The target is the bacterial transcriptional repressor NrdR.

Target sequence: MRCPSCSFGSSKVVDSRMSNANNSIRRRRECESCKFRFTTFERLQSTNFFVKKRNGSTEPYDRDKLEKGILLSCVKRPIDTGKIKENLNELEEKWGREQTVSTQKIGKEVLTMLKELDRVAFIRFASVYRDFEDLESFETEVKKLLNE

Starting minibinder: SRVRRYLARAQNLIKALEEFKAVVEEALKDAKKNDNPDEIKEFQGIIKWLDKQIARKKELERQLKARLA

Here is the predicted structure of the unmutated complex.
Amino acid sequence: MRCPSCSFGSSKVVDSRMSNANNSIRRRRECESCKFRFTTFERLQSTNFFVKKRNGSTEPYDRDKLEKGILLSCVKRPIDTGKIKENLNELEEKWGREQTVSTQKIGKEVLTMLKELDRVAFIRFASVYRDFEDLESFETEVKKLLNE
Amino acid sequence: SRVRRYLARAQNLIKALEEFKAVVEEALKDAKKNDNPDEIKEFQGIIKWLDKQIARKKELERQLKARLA
Repeated sequence: MRCPSCSFGSSKVVDSRMSNANNSIRRRRECESCKFRFTTFERLQSTNFFVKKRNGSTEPYDRDKLEKGILLSCVKRPIDTGKIKENLNELEEKWGREQTVSTQKIGKEVLTMLKELDRVAFIRFASVYRDFEDLESFETEVKKLLNE
Repeated sequence: SRVRRYLARAQNLIKALEEFKAVVEEALKDAKKNDNPDEIKEFQGIIKWLDKQIARKKELERQLKARLA
């Protein structure tokens, strides 16, 4: 970890404390070259799991993609983005223990989070990120069956 | 049978759409009470879209039931 003052690559930990959510560790560090003291936060990286799409394909979990989608639902809403990030960190810890998580489960748990934070954000996310994309595909399948 | 499986899926989709519509209708009531015109317009649009989807799935349900008759 590079010192923010002198860019030296080595520092020692002089203090460690758990966060309130018990999902990160706040560390006070001292640069071994210039003795500058700075603070870092460490958390379990729970983003090395895979997402199973409805069509059966899998892809690596992409925190940035999901977070951007959530924040779009929160546009012009009085929501603390720090609280969104904190809640998402907690969900990711849970998901990371499963190695593969379905898109449906991710969407459902994000909806549960938003329901507690802001009704409008919840409705926006639900209208876009529920599994309603299948509505037109389903209609096509049924029409094919009925036209046999 | 495939027809019965599709009928069950249609019925489940209709139920889910109607439950979500009820949630949006409650939010619309609150937006009207608070005189929030932007939220009123947004929720009315979502309800219109839901009504369209519900009507489409109910028509599919009717057709599937007719095939089983």

All structures and binding effects described here are computed predictions; none has been measured.

## Candidate 1: V3I/Q63K

Should V3I/Q63K be avoided in the binder?

Prediction: Not necessarily; it is about neutral, and the starting design remains the parent. In the binder's first helix, I3 only grazes target L145, as V3 does. In its second helix, K63 rests against target L146 much as Q63 does.

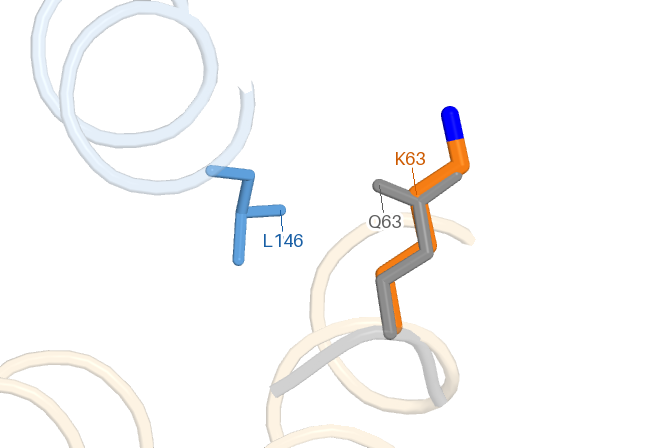
Q63K beside target L146, with the old side chain in gray, the new one in orange and the target in blue. In every panel, a dashed line is a polar contact in that particular model; some don't hold up in repeat predictions, and the text doesn't count them.

## Candidate 2: R9K/Q53D

What is the impact of R9K/Q53D on binding strength?

Prediction: It increases, and this candidate becomes the parent. K9 keeps the contact with target F138 but loses the salt bridge to E141. On the second helix, D53 trades glutamine's contact with target L135 for a salt bridge to R130, although it also lies near the like-charged E139. The new charge pair may outweigh the losses, but neither mutation is tested alone.

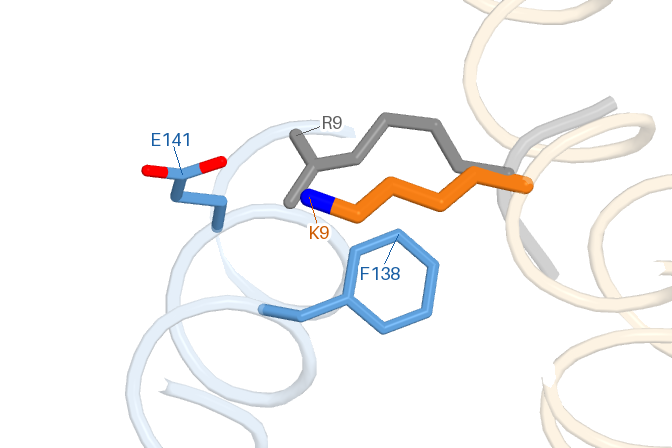
R9K with target F138 and E141.

## Candidate 3: D30A/D53N

Suppose D30A/D53N were introduced. What would happen to binding?

Prediction: It would probably weaken, so the parent stays. Alanine removes the first helix's salt bridge to target R119. N53 gives up the bridge to target R130 and leans on L135 instead. New binder contacts with target F132 do not make up the difference, suggesting that at least one of these acid–arginine pairs matters.

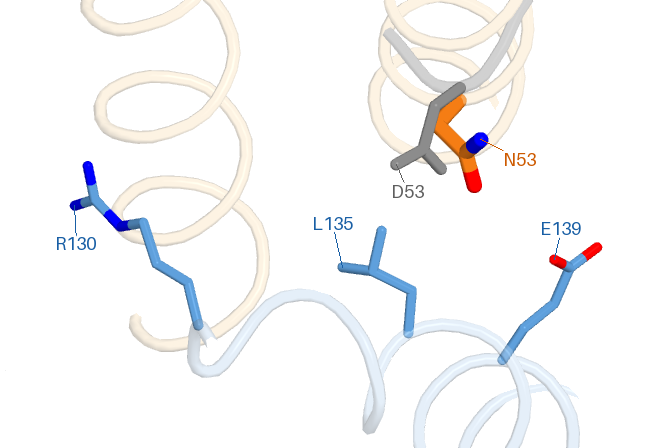
D53N with target R130, L135 and E139.

## Candidate 4: F20L/E42H

Should F20L/E42H be avoided?

Prediction: Yes, binding drops sharply, and the pair is discarded. In the parent, F20 lies against target I123, A126 and R130, while E42 on the second helix forms a salt bridge with target R124. The candidate cannot be placed reliably on the target, so its contacts are unknown. Losing both a broad aromatic face and a negative charge is a plausible cause.

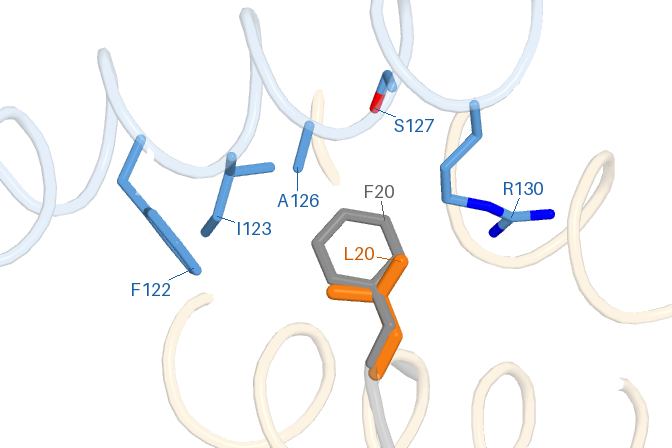
F20L, laid onto the parent's pose, with target F122, I123, A126, S127 and R130.

## Candidate 5: Y6D/R67F

How does Y6D/R67F affect binding strength?

Prediction: It decreases, and the parent is kept. Y6 covers target F138, E141, V142 and L145 and hydrogen-bonds to E141, whereas the short, charged D6 just brushes L145. Near the binder's C-terminus, R67 hydrogen-bonds to the target backbone at L145 and L146. Phenylalanine cannot donate such bonds and finds no stable contact. Either loss could loosen this end of the interface.

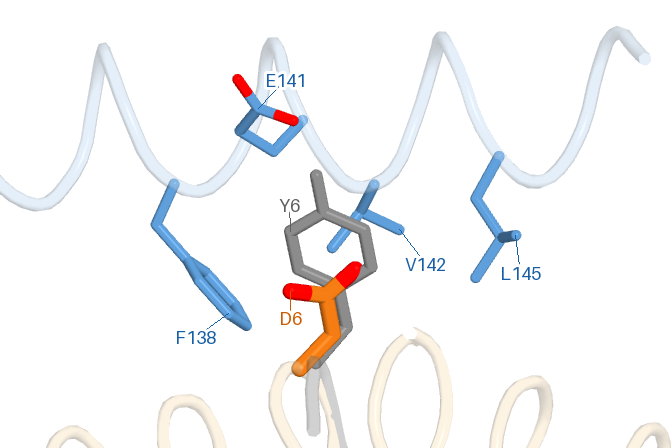
Y6D with target F138, E141, V142 and L145.

## Candidate 6: A27G/I46N

Suppose the binder carried A27G/I46N. How would it fare?

Prediction: Binding would probably weaken greatly, so neither mutation is kept. The parent's A27 sits against target R119, and I46 lightly touches target I123 and S127. The candidate has no dependable bound structure. Glycine tends to destabilize helices and asparagine is a poor substitute for a hydrophobic side chain, so the binder's own fold may suffer.

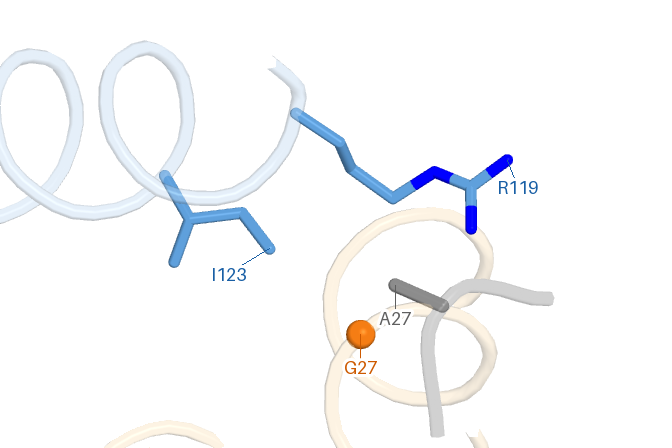
A27G with target R119 and I123.

## Candidate 7: L17N/W49R

Should L17N/W49R be avoided?

Prediction: No, it boosts binding, and this is the new parent. L17 only skims target R130, but N17 accepts a hydrogen bond from it. On the second helix, W49 lies against that same arginine, while R49 makes just a glancing contact with target S127. Binder F20 also gains contact with S127. R130 may prefer a polar partner to hydrophobic neighbors, though the two mutations' contributions cannot be separated.

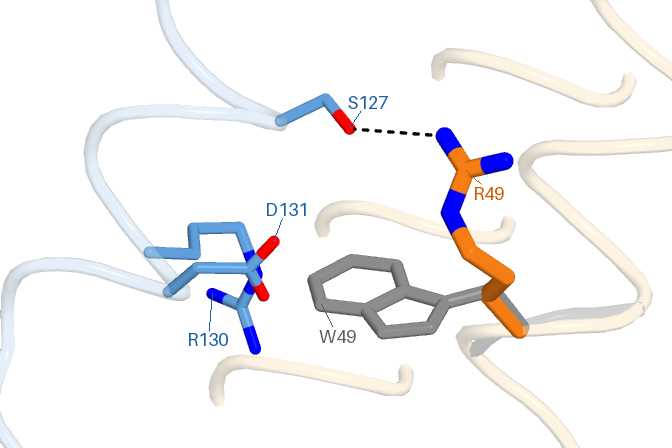
W49R with target S127, R130 and D131.

## Candidate 8: F20Y/L64Y

What does F20Y/L64Y do to binding strength?

Prediction: It decreases, and the parent stands. Y20 reaches target F122 and hydrogen-bonds to the backbone at I123 and S127. Y64 meets target L145 rather than V142, where leucine sits, and binder Y6 loses hold of target F138 and V142. Disturbed hydrophobic packing may cost more than the new hydrogen bonds return.

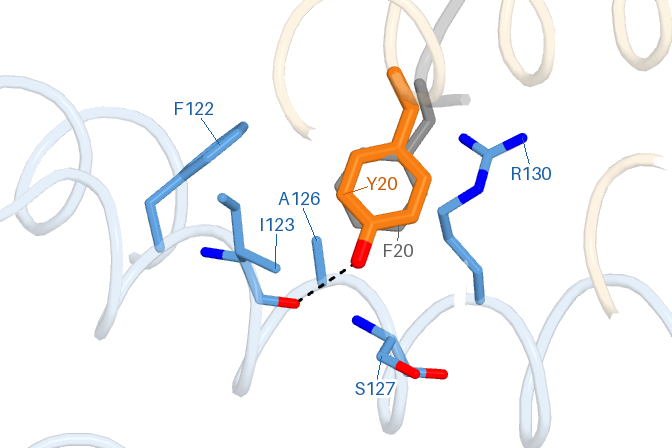
F20Y with target F122, I123, A126, S127 and R130.

## Candidate 9: A10G/K57A

Suppose A10G/K57A were introduced. What would happen to binding?

Prediction: Probably little change, and the parent stays. G10 retains only a faint contact with target F138. A57 loses lysine's salt bridge to target E139 and most of its contact with L135. Neighbors appear to compensate: binder D53 and R56 now meet L135, and binder L60 meets F138.

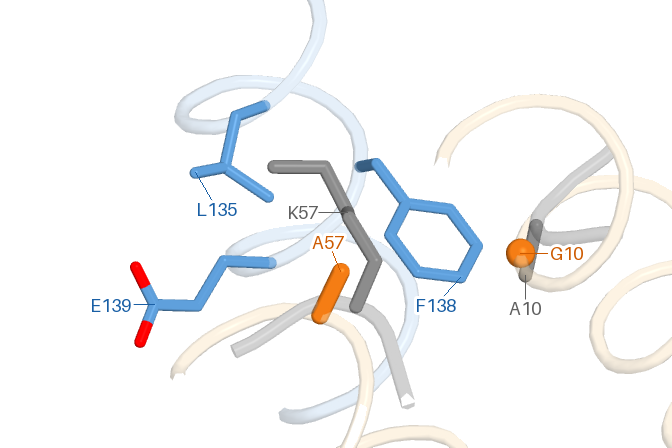
K57A and A10G with target L135, F138 and E139.

## Candidate 10: Y6F/F20W

Should Y6F/F20W be avoided?

Prediction: Yes, binding falls steeply, and the pair is dropped. F6 touches the same target residues as Y6. W20 adds contact with target F122 and a hydrogen bond to S127, while binder A27 loses contact with target R119. These contacts do not explain so large a drop. Tryptophan may be too bulky here, but Y6F could also contribute.

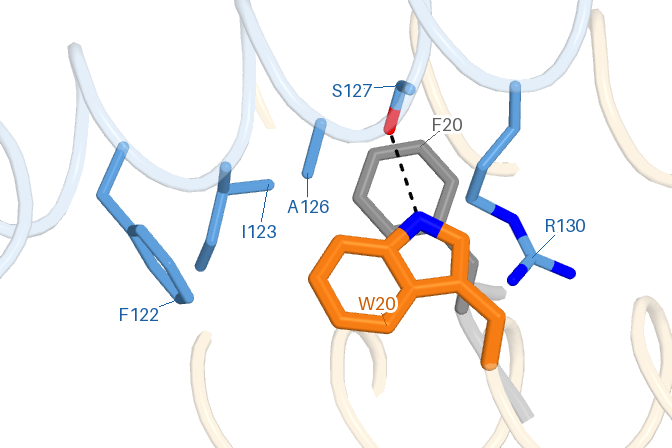
F20W with target F122, I123, A126, S127 and R130.

## Candidate 11: R2N/E42Q

What is the impact of R2N/E42Q on binding strength?

Prediction: It decreases, so the parent is retained. At the binder's N-terminus, N2 still touches target L145, as R2 does. Q42 stays against target R124, but a hydrogen bond replaces the salt bridge. Glutamine has nearly the shape of glutamate, which points to the missing charge as a likely cost, without ruling out R2N.

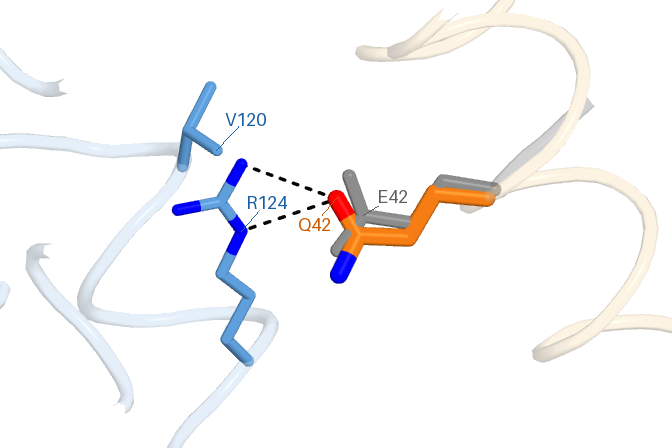
E42Q with target V120 and R124.

## Candidate 12: V3S/V24M

Suppose V3S/V24M were made. How would binding respond?

Prediction: It would probably weaken severely, and the parent stays. Both valines belong to the first helix, with V3 against target L145 and V24 against target I123. No trustworthy pose emerges for the candidate. Serine gives up hydrophobic surface, which the tolerated V3I preserves, and the longer methionine may crowd I123. Either could be responsible.

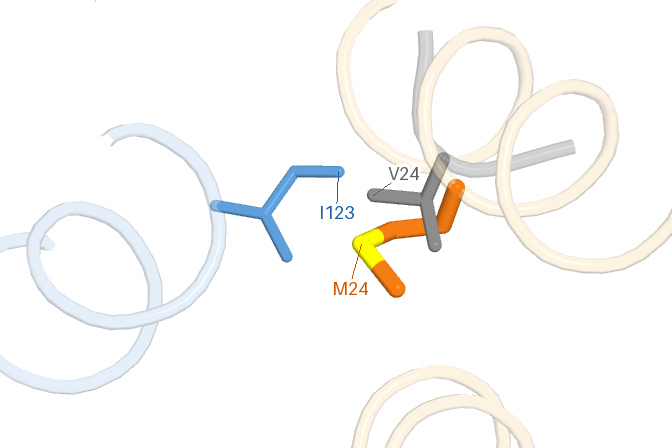
V24M with target I123.

## Candidate 13: L13F/E42Y

Should L13F/E42Y be avoided?

Prediction: Yes, binding drops, and neither mutation carries forward. F13 contacts target L135 and F138, just as leucine does. Y42 lies along target R124 but cannot form a salt bridge. As with E42Q, touching this arginine seems no substitute for pairing with its charge, though the larger F13 may share the blame.

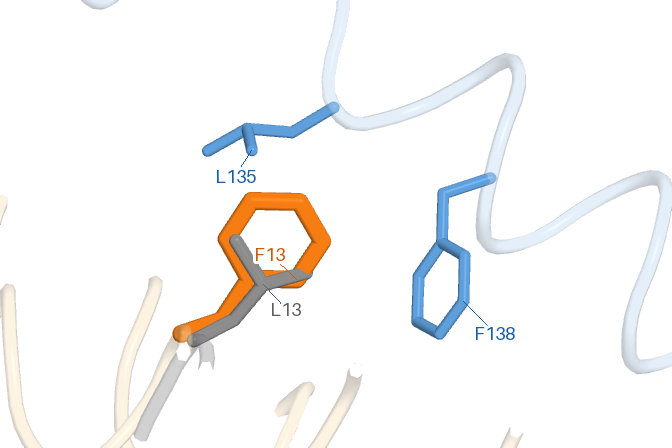
L13F with target L135 and F138.

## Candidate 14: K9R/A16E

How does K9R/A16E affect binding strength?

Prediction: It is essentially unaffected, and the parent stays. R9 keeps the contact with target F138 and restores the salt bridge to E141, but comes near the positive charge of target R54, so the effects may cancel. E16, like alanine, scarcely reaches target R130. This tie hints that Q53D drives the gain in candidate 2.

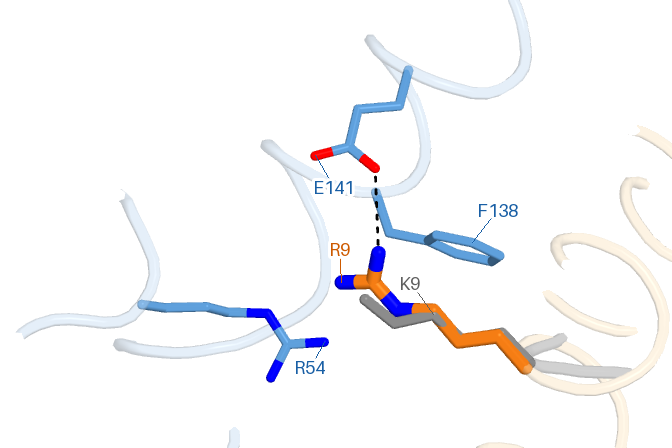
K9R with target R54, F138 and E141.

## Candidate 15: V23I/E39L

Suppose V23I/E39L were introduced. What would happen to binding?

Prediction: It would likely improve, making this candidate the parent. The slightly larger I23 keeps valine's contact with target I123 and extends to F122. On the second helix, L39 exchanges a salt bridge with R77, in a target loop, for contact with target V120. Together they cover more of a hydrophobic patch, which plausibly outweighs the lost charge pair.

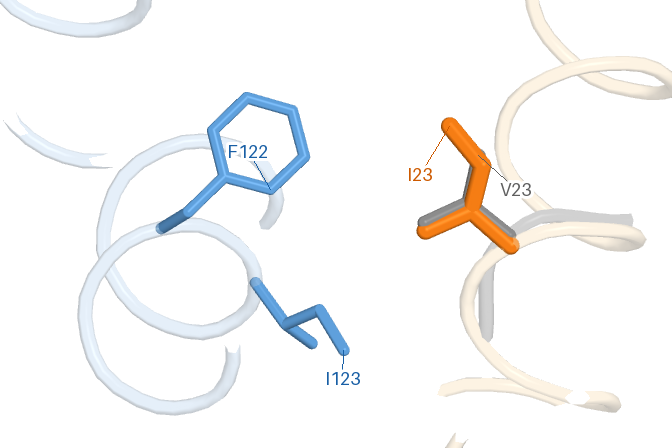
V23I with target F122 and I123.

## Candidate 16: L39P/E42D

Should L39P/E42D be avoided?

Prediction: Yes, binding drops heavily, and the parent is kept. P39 still touches target V120, but proline can distort a helix. The shorter D42 retains the salt bridge to target R124 without glutamate's packing against it, and binder I23 loses target F122. Helix geometry, side-chain reach or both may be at fault.

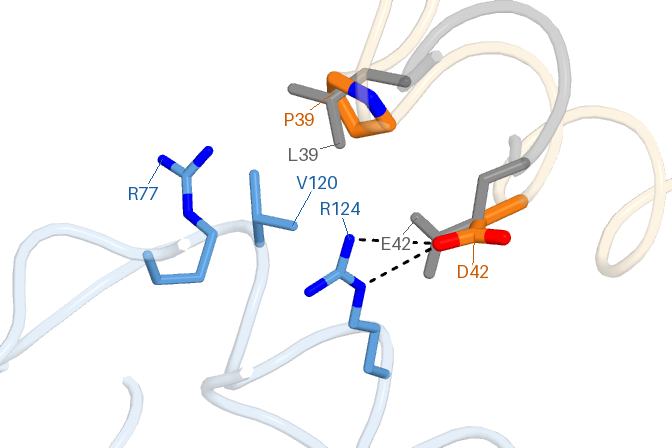
L39P and E42D with target R77, V120 and R124.

## Candidate 17: A16K/R56K

What is the impact of A16K/R56K on binding strength?

Prediction: It is about the same, so the parent stays. K16 remains at the fringe of target R130. R56 rests on target L135 and forms a salt bridge with E139, whereas K56 only grazes E139. That bridge appears dispensable, although a new hydrogen bond from binder Y6 to target E141 may offset its loss.

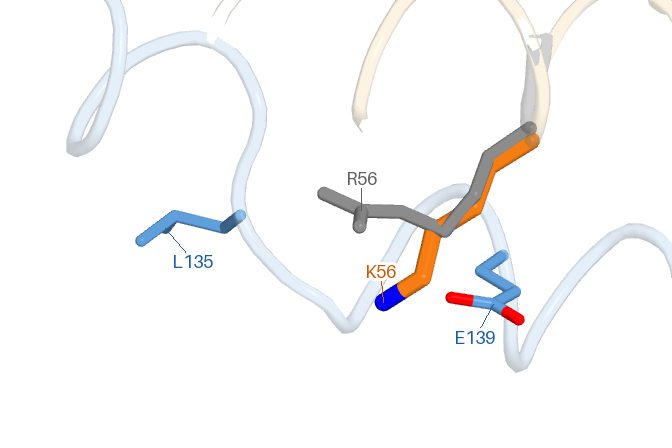
R56K with target L135 and E139.

## Candidate 18: A16V/L39N

Suppose the binder carried A16V/L39N. How would it fare?

Prediction: Binding would probably weaken, and the pair is not kept. V16 hardly meets target R130, like the other residues tried there. The polar N39 replaces leucine's packing against target V120 with marginal contacts to R77, V120 and R124. Since position 16 tolerates both glutamate and lysine, losing leucine is the likelier cause.

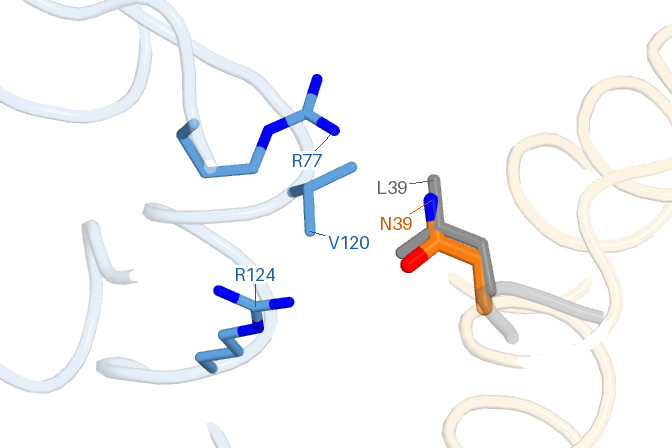
L39N with target R77, V120 and R124.

## Candidate 19: E26S/R56Y

Should E26S/R56Y be avoided?

Prediction: Not necessarily; it is roughly neutral, and the parent stays. S26, like glutamate, makes little contact with target R119. Y56 gives up the salt bridge to target E139 and the contact with L135, but lies against E139 and hydrogen-bonds to target K143. Binder R67 also releases target L146. The gains and losses appear to balance.

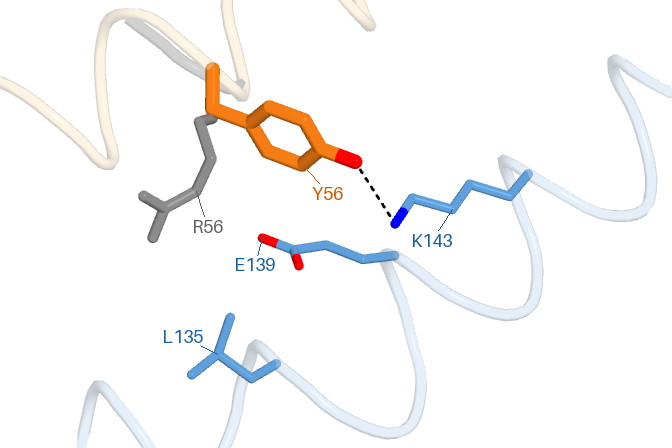
R56Y with target L135, E139 and K143.

## The final design

Candidate 15 is the best overall and is predicted to bind far better than the starting design, with a confidently modelled interface. It carries R9K/L17N/V23I/E39L/W49R/Q53D.

Final sequence: SRVRRYLAKAQNLIKANEEFKAIVEEALKDAKKNDNPDLIKEFQGIIKRLDKDIARKKELERQLKARLA

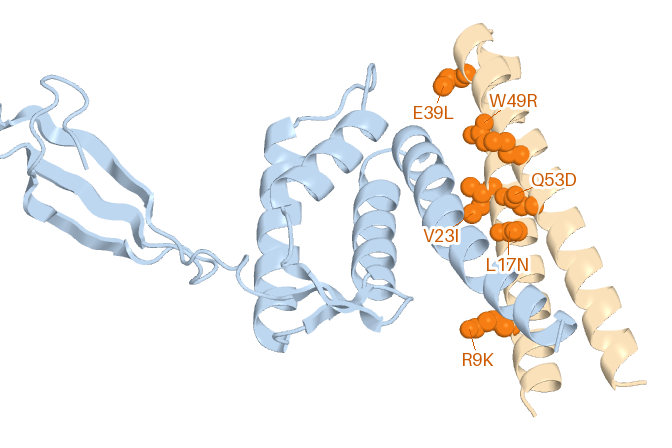
The final complex, with the target in pale blue, the binder in pale orange and the side chains that differ from the start as orange spheres.

## What this target wants

The predictions favor hydrophobic cover for two helical patches on the target. Target V120, F122, I123 and A126 are met by binder F20, I23, V24, L39 and F43. Target F138, V142, L145 and L146 are met chiefly by binder V3, Y6, L13, L60 and L64, with R67 hydrogen-bonding to the backbone at the edge. Size seems to matter: candidates with leucine, tyrosine or tryptophan in place of F20 all fare worse.

Around these patches, the predictions favor acidic or polar partners for the target's arginines: binder D30 for R119, E42 for R124 and N17 for R130. Every candidate replacing E42 does worse. Binder D53 is also favored, although in the final model it lacks its earlier bridge to R130 and sits near the like-charged target D131. Binder positions 9, 16, 26, 56, 57 and 63 appear more forgiving.

The predictions argue against small polar residues at binder positions 3, 6, 39 and 46, extra bulk at 20, 24 and 64, glycine at 27 and proline at 39. Because the mutations all come in pairs, each preference for a single position remains an inference.